Side-chain replacements in a minibinder against a nuclear transport factor 2 family protein

Target, from the Terrabacteria group: MTEFQKKIEINRSLSSAPKEVALAMLQSWSEEGLGQSRSLIHPGSTAWLAHAAGATGSESNTGTEFGIDRWLDLLAGSIDSMPNGLKIIVHRIIAEDQWVSAEVESRGELTDGRVYNMRYTFWFQVIDGRIYHMKQYFDTKYGEQFFLNSHFE

Starting binder, 68 residues: SRDRLRGKSADEIAQLAVKYFPFGFPGAAEFIAAVKKHDGDVDKLPEHLRRFYDVLDEFVADAEEAAQ

A model of the two together, with the target as the first chain:
Amino acid sequence: MTEFQKKIEINRSLSSAPKEVALAMLQSWSEEGLGQSRSLIHPGSTAWLAHAAGATGSESNTGTEFGIDRWLDLLAGSIDSMPNGLKIIVHRIIAEDQWVSAEVESRGELTDGRVYNMRYTFWFQVIDGRIYHMKQYFDTKYGEQFFLNSHFE
Amino acid sequence: SRDRLRGKSADEIAQLAVKYFPFGFPGAAEFIAAVKKHDGDVDKLPEHLRRFYDVLDEFVADAEEAAQ
């Protein structure tokens, strides 16, 4: 390994670029057991979802906030209802400083015979190689219709 | 588990799930169907759906504590 190659490797290990951390998180969602997703979050990390439902039942669109660990538990539960797993496509990812924004698509076939195919914008706040906050914007009308029109037995 | 769902009817648990769960998790719909099928008995839920039960229990507990 040349001195130039060693310097490049050292610089990469000293800078866990926010874009690389966020991409690793997104890719983990297609992996068995959610891969290394939980190692990428800070223990006190939170997710915020652009969804009016929440603990208060508010009429305002203030969103829903809870721990990313709980978010991952809900994702894992949903993937277990998908015999062929969940496919994640990252269409675009951009970063500025600690903030990353990603245009994401998911696709999974459910046991009731339907296909869940959702589009998102995710935001991530990444500090020292760990995710502290995640925001999820998505098609809540599609989600609501999908949720309310299930045929599970 | 904080036992906020224990003793509630299947309809009560389903209404709480609709109130608190974001629509971005299609497994929540399977959870509601399973709760109705098993009359709200968490011990009869498939393991992956118990994740939804436990998270919902935490959301209800958090909401009740915030109201104090």

The site included a helical stretch of the target from R70 to S81, strand residues L49, F66 and Y116, and a second helical patch around F147. The binder met it with its first helix, the following loop, and its second and third helices. No binding was measured; every structure and outcome here was computed. Each variant was built on the best design so far, called the reference, and compared with it.

The first variant was F25→Y. In the binder's loop, F25 lay against target L49, W71, L74 and L75. The predicted grip on the target loosened. The tyrosine hydrogen-bonded to W71 but no longer packed against L49 or L75, suggesting that a hydroxyl fitted this greasy pocket poorly.

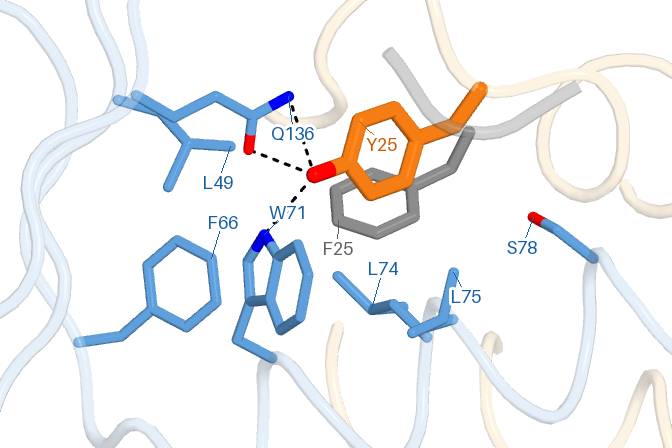
F25→Y near target L49, W71, L74 and L75, with the old side chain gray, the new one orange and target residues blue. Throughout, dashed lines are the polar contacts of just the one model drawn; the text goes by what most predictions agree on, which may be fewer bonds.

F25→Y + K37→R paired that replacement with one in helix 2, where the lysine touched target E153. With both included, the binder was predicted to underperform the reference. This time Y25 hydrogen-bonded to target Q136 and gave up its pocket packing, while R37 left E153 and only grazed F152. Either loss could have mattered.

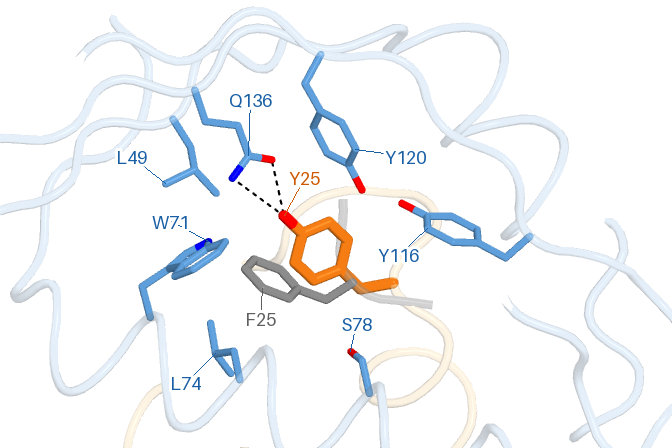
F25→Y among target L49, W71, L74 and Q136.

G27→S + V55→L altered a helix 2 glycine whose backbone hydrogen-bonded to target S78, and a helix 3 valine resting on target L74. The computed effect on binding was strongly negative. S27 bonded to target G77, S78 and S81, and L55 reached R70 and D73, but binder I32, R51 and E58 lost packing. The added bulk may have pushed the surfaces out of register.

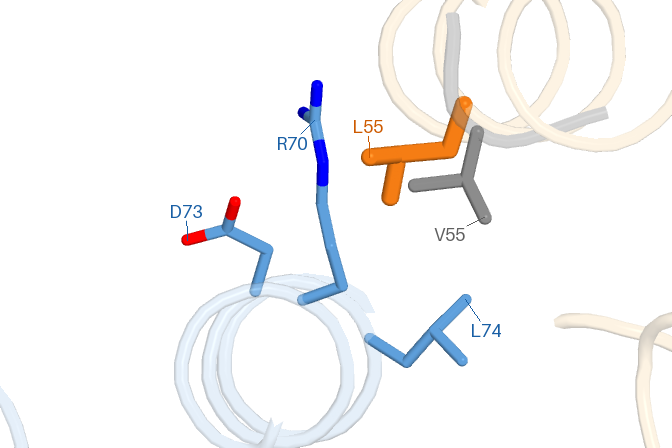
V55→L beside target R70, D73 and L74.

In A29→F + E58→D, the helix 2 alanine had touched target F147, and the helix 3 glutamate had formed a salt bridge with target R70. The modelled binder bound about as before. F29 stayed on F147, while the shorter D58 touched R70 without the bridge. Both changes may have been minor, or they may have offset each other.

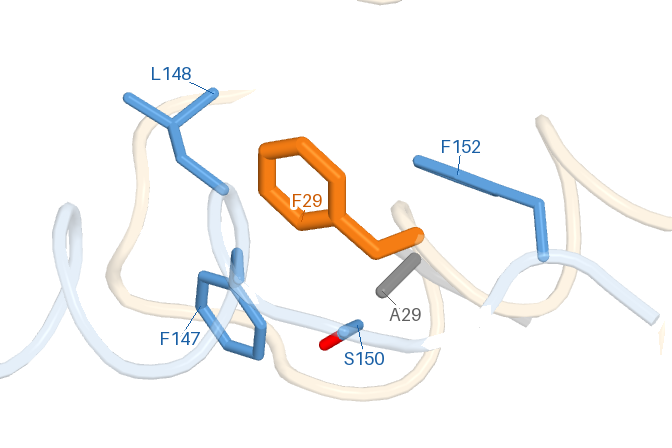
A29→F near target F147, L148, S150 and F152.

H48→R + V55→R placed arginines in helix 3, where H48 touched target D80 and hydrogen-bonded to S81, and V55 covered L74. According to the structural model, binding decreased sharply. No reliable pose emerged, so contacts offered no explanation, though a positive charge beside target L74 and R70 was a plausible liability.

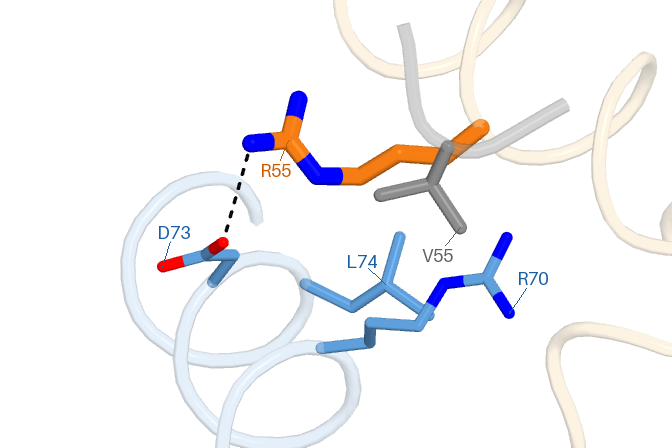
V55→R with target R70, D73 and L74.

F25→S exchanged the ring lying against target L49, W71, L74 and L75 for a small polar group. The predicted hold on the target loosened greatly. Serine merely brushed L74, S78 and Y116. New contacts from binder F23 and P26 apparently could not make up for the emptied pocket.

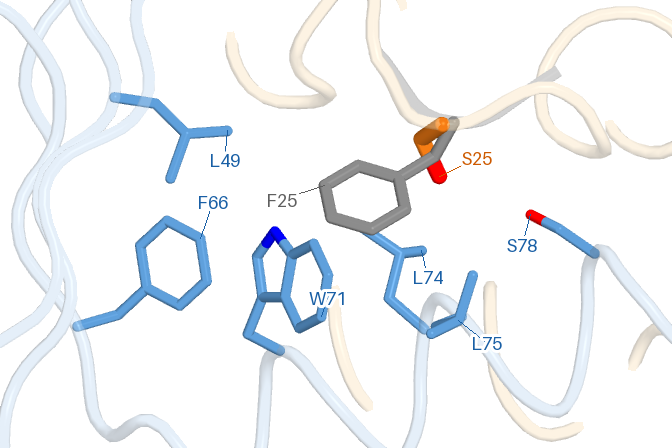
F25→S among target L49, W71, L74, L75 and S78.

F21→Y + F25→V changed a helix 1 ring resting on target L74 along with the pocket phenylalanine. The variant's computed grip loosened. Y21 kept its contact, whereas V25 reached W71 and L74 but not L49 or L75. Valine was probably too short, although the tyrosine's share was not separated.

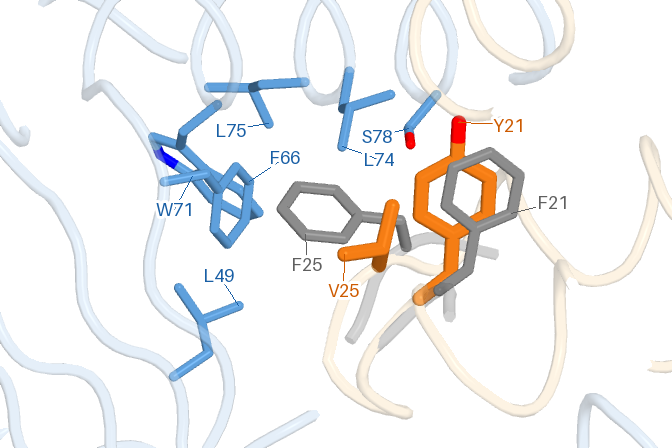
F21→Y + F25→V with target L49, F66, W71, L74 and L75.

P22→V + F23→Y changed neighbors in the binder's loop. The proline touched target L49 and H51, and the phenylalanine lay along target G143, E144 and F147. With this pair, the binder was predicted to outbind the reference by a wide margin, and it became the new reference. Both residues kept their predecessors' partners, and binder G24 even lost a backbone bond to target Y116, so the contacts did not explain the gain.

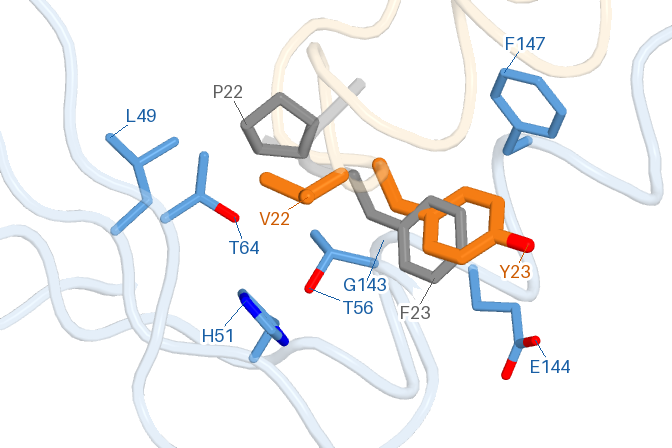
P22→V + F23→Y near target L49, H51, G143, E144 and F147.

F25→Y + V55→R revisited the pocket ring and the helix 3 valine, which now touched target D73 as well as L74. The predicted effect was strongly negative. The complex had no dependable pose, as with the earlier variant carrying R55. Both replacements put polar groups against nonpolar surface, a likely cause.

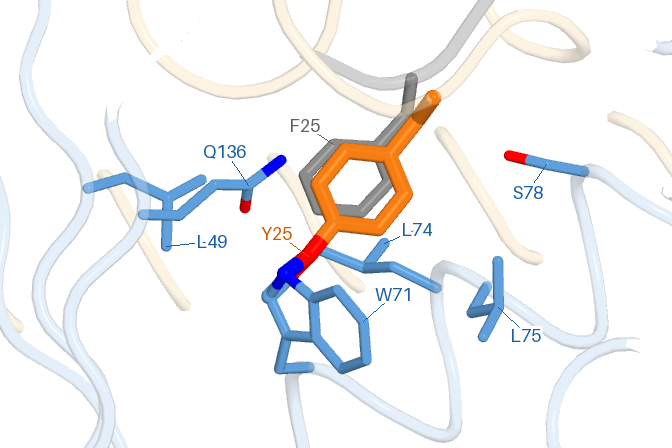
F25→Y with target L49, W71, L74, L75 and Q136.

Y23→F removed the hydroxyl from the ring along target G143, E144 and F147, leaving binder V22 in place. The modelled binder now bound less readily. Phenylalanine kept those partners and added target A55, while binder R51 and F52 lost touch with target G77 and S78, respectively. Tyrosine thus appeared to contribute to the earlier gain, though no hydrogen bond from its hydroxyl explained why.

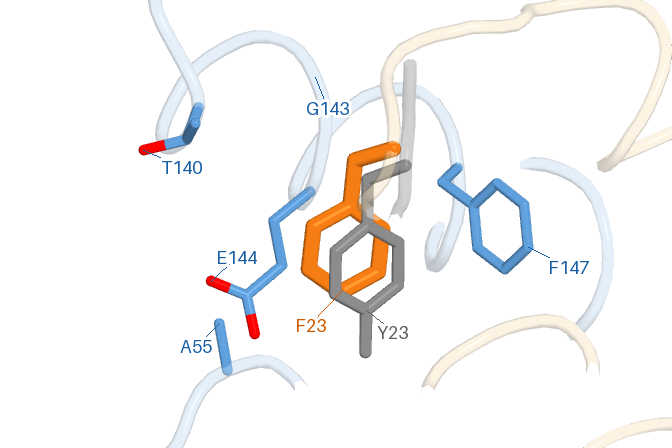
Y23→F beside target A55, G143, E144 and F147.

A28→F + H48→T replaced a helix 2 alanine on target F147 and the histidine against target D80 and S81. According to the model, binding was essentially unaffected. F28 spanned L74 and F147, while T48 only skimmed G77, and binder F25 and P26 shed some packing. Gains and losses may have cancelled.

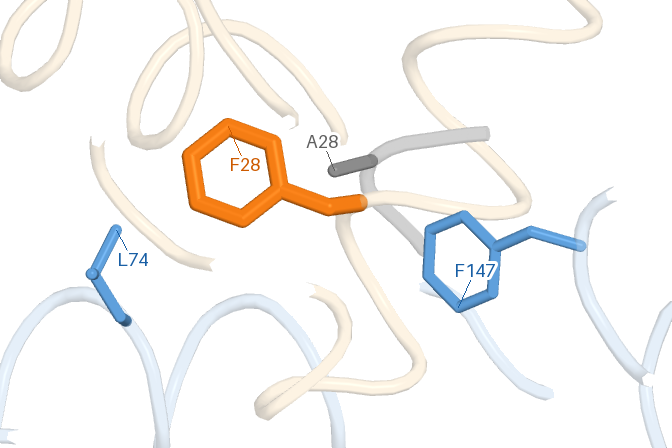
A28→F with target L74 and F147.

H48→R was then tried alone, at the helix 3 position touching target D80 and S81. The predicted hold tightened, and this variant became the reference. R48 lay against D80, binder E30 gained a hydrogen bond to target T111, and binder K37 engaged target E153. A positive side chain plausibly suited the acidic D80, though it formed no salt bridge. The result also pointed to V55→R as the likelier problem in the double-arginine variant.

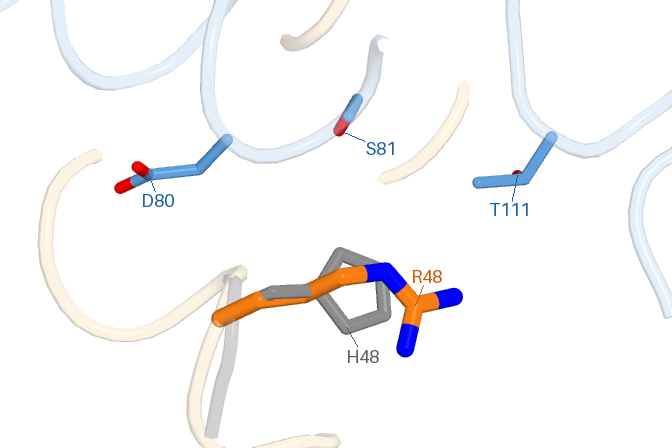
H48→R near target D80, S81 and T111.

F52→Y + F59→M changed helix 3 rings, the first on target L74, G77 and S78, the second on target F66 and R70. The computed grip loosened. Y52 added hydrogen bonds to L74 and S78, M59 kept the same partners, and binder E30 lost its bond to target T111. The new bonds may not have repaid the cost of burying a hydroxyl, or methionine may have packed less well than a ring.

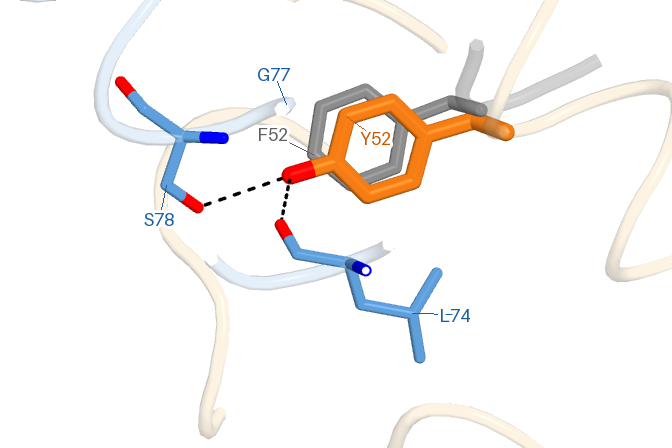
F52→Y against target L74, G77 and S78.

F25→L + E30→R changed the pocket ring and a helix 2 glutamate that hydrogen-bonded to target S81 and T111 and touched F152. With both included, the binder was expected to fall far short of the reference. No trustworthy pose was found, leaving it unclear whether the lost ring or the reversed charge mattered more.

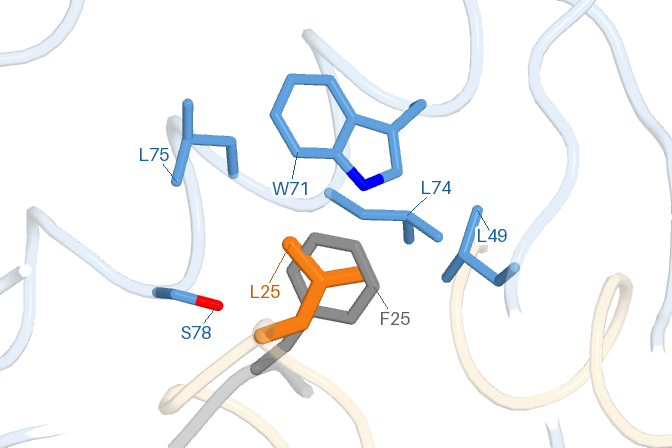
F25→L among target L49, W71, L74, L75 and S78.

E30→A + R51→Q replaced that same glutamate and a helix 3 arginine, which lay over target D73, A76 and G77 and formed a salt bridge with D80. The modelled effect was strongly negative. A30 hardly reached S81, Q51 kept only D73, and the binder shifted, taking its Y23 off target F147. These polar links had probably helped fix its orientation, but their separate contributions were unresolved.

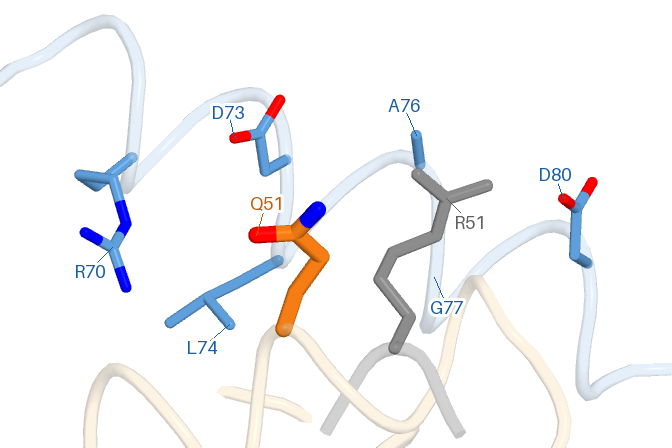
R51→Q near target D73, A76, G77 and D80.

P26→G + E30→N again changed the glutamate, along with the helix 2 proline nestled among target S78, L110, Y116 and F146. The binder was now predicted to bind much less readily. N30 still hydrogen-bonded to S81 and T111, but G26 made only faint contact, and the pose moved, drawing binder F25 away from target L49 and L74. Losing proline's bulk and rigidity was a plausible cause, although asparagine was not tested alone.

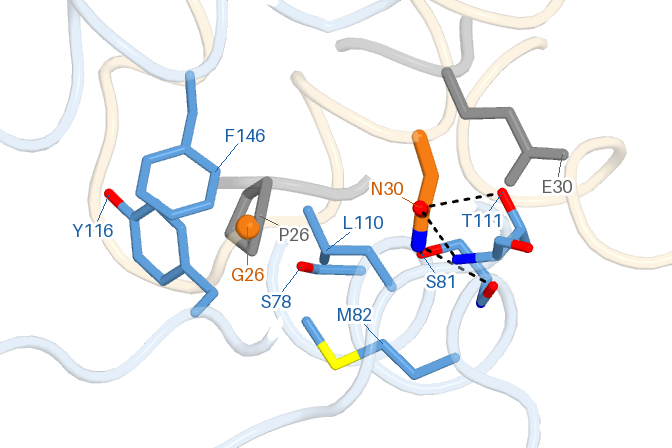
P26→G + E30→N with target S78, S81, L110, T111, Y116 and F146.

D62→N neutralized a helix 3 aspartate that formed a salt bridge with target R70. According to the model, binding stayed about the same. Asparagine made no lasting contact, so the bridge seemed dispensable, perhaps because binder E58 also paired with R70.

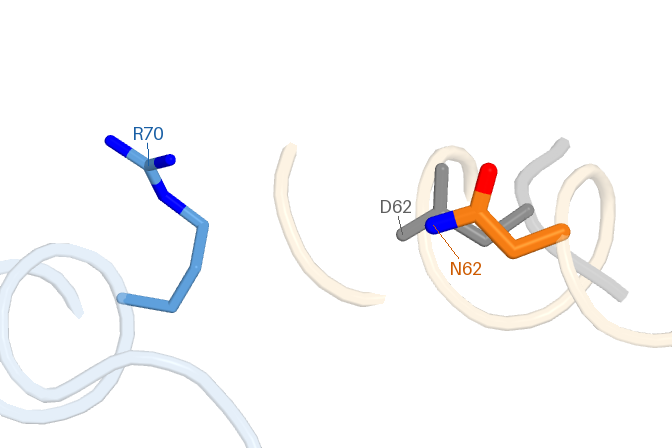
D62→N with target R70.

The best design carried P22→V + F23→Y + H48→R. Its interface was modelled with confidence, and it was predicted to bind far better than the start.

Final binder: SRDRLRGKSADEIAQLAVKYFVYGFPGAAEFIAAVKKHDGDVDKLPERLRRFYDVLDEFVADAEEAAQ

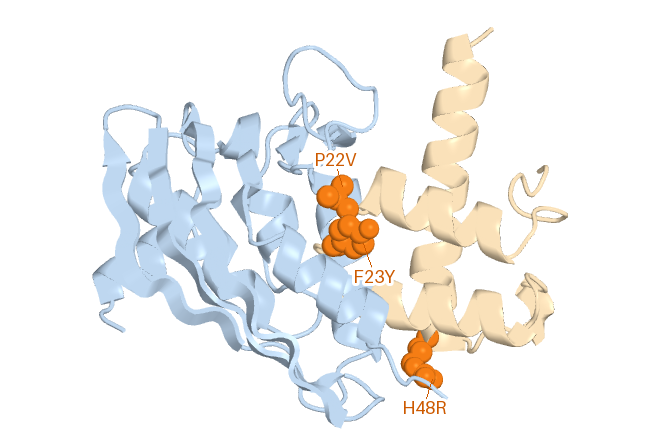
The final complex, with the target pale blue, the binder pale orange and the side chains that differ from the start as orange spheres.

The predictions favored a nonpolar core with polar links around it. At binder position 25, phenylalanine best suited the pocket of target L49, W71, L74 and L75; every variant with a smaller or more polar residue there fared worse. Position 23 favored tyrosine over phenylalanine along target G143, E144 and F147, with V22 as its neighbor. Binder P26, G27, F52, V55 and F59 supplied close packing or a backbone bond and appeared best kept, though each was changed only in combination.

Around that core, the predictions favored arginine at binder position 48 and retention of R51, both facing target D80, with binder E30 bonding to target S81 and T111. Larger rings at binder positions 28 and 29 and the loss of either salt bridge to target R70 seemed tolerated, without evident benefit. The things to avoid were emptying the pocket, placing arginine at binder position 55 against target L74, and trading snug nonpolar packing for extra hydrogen bonds.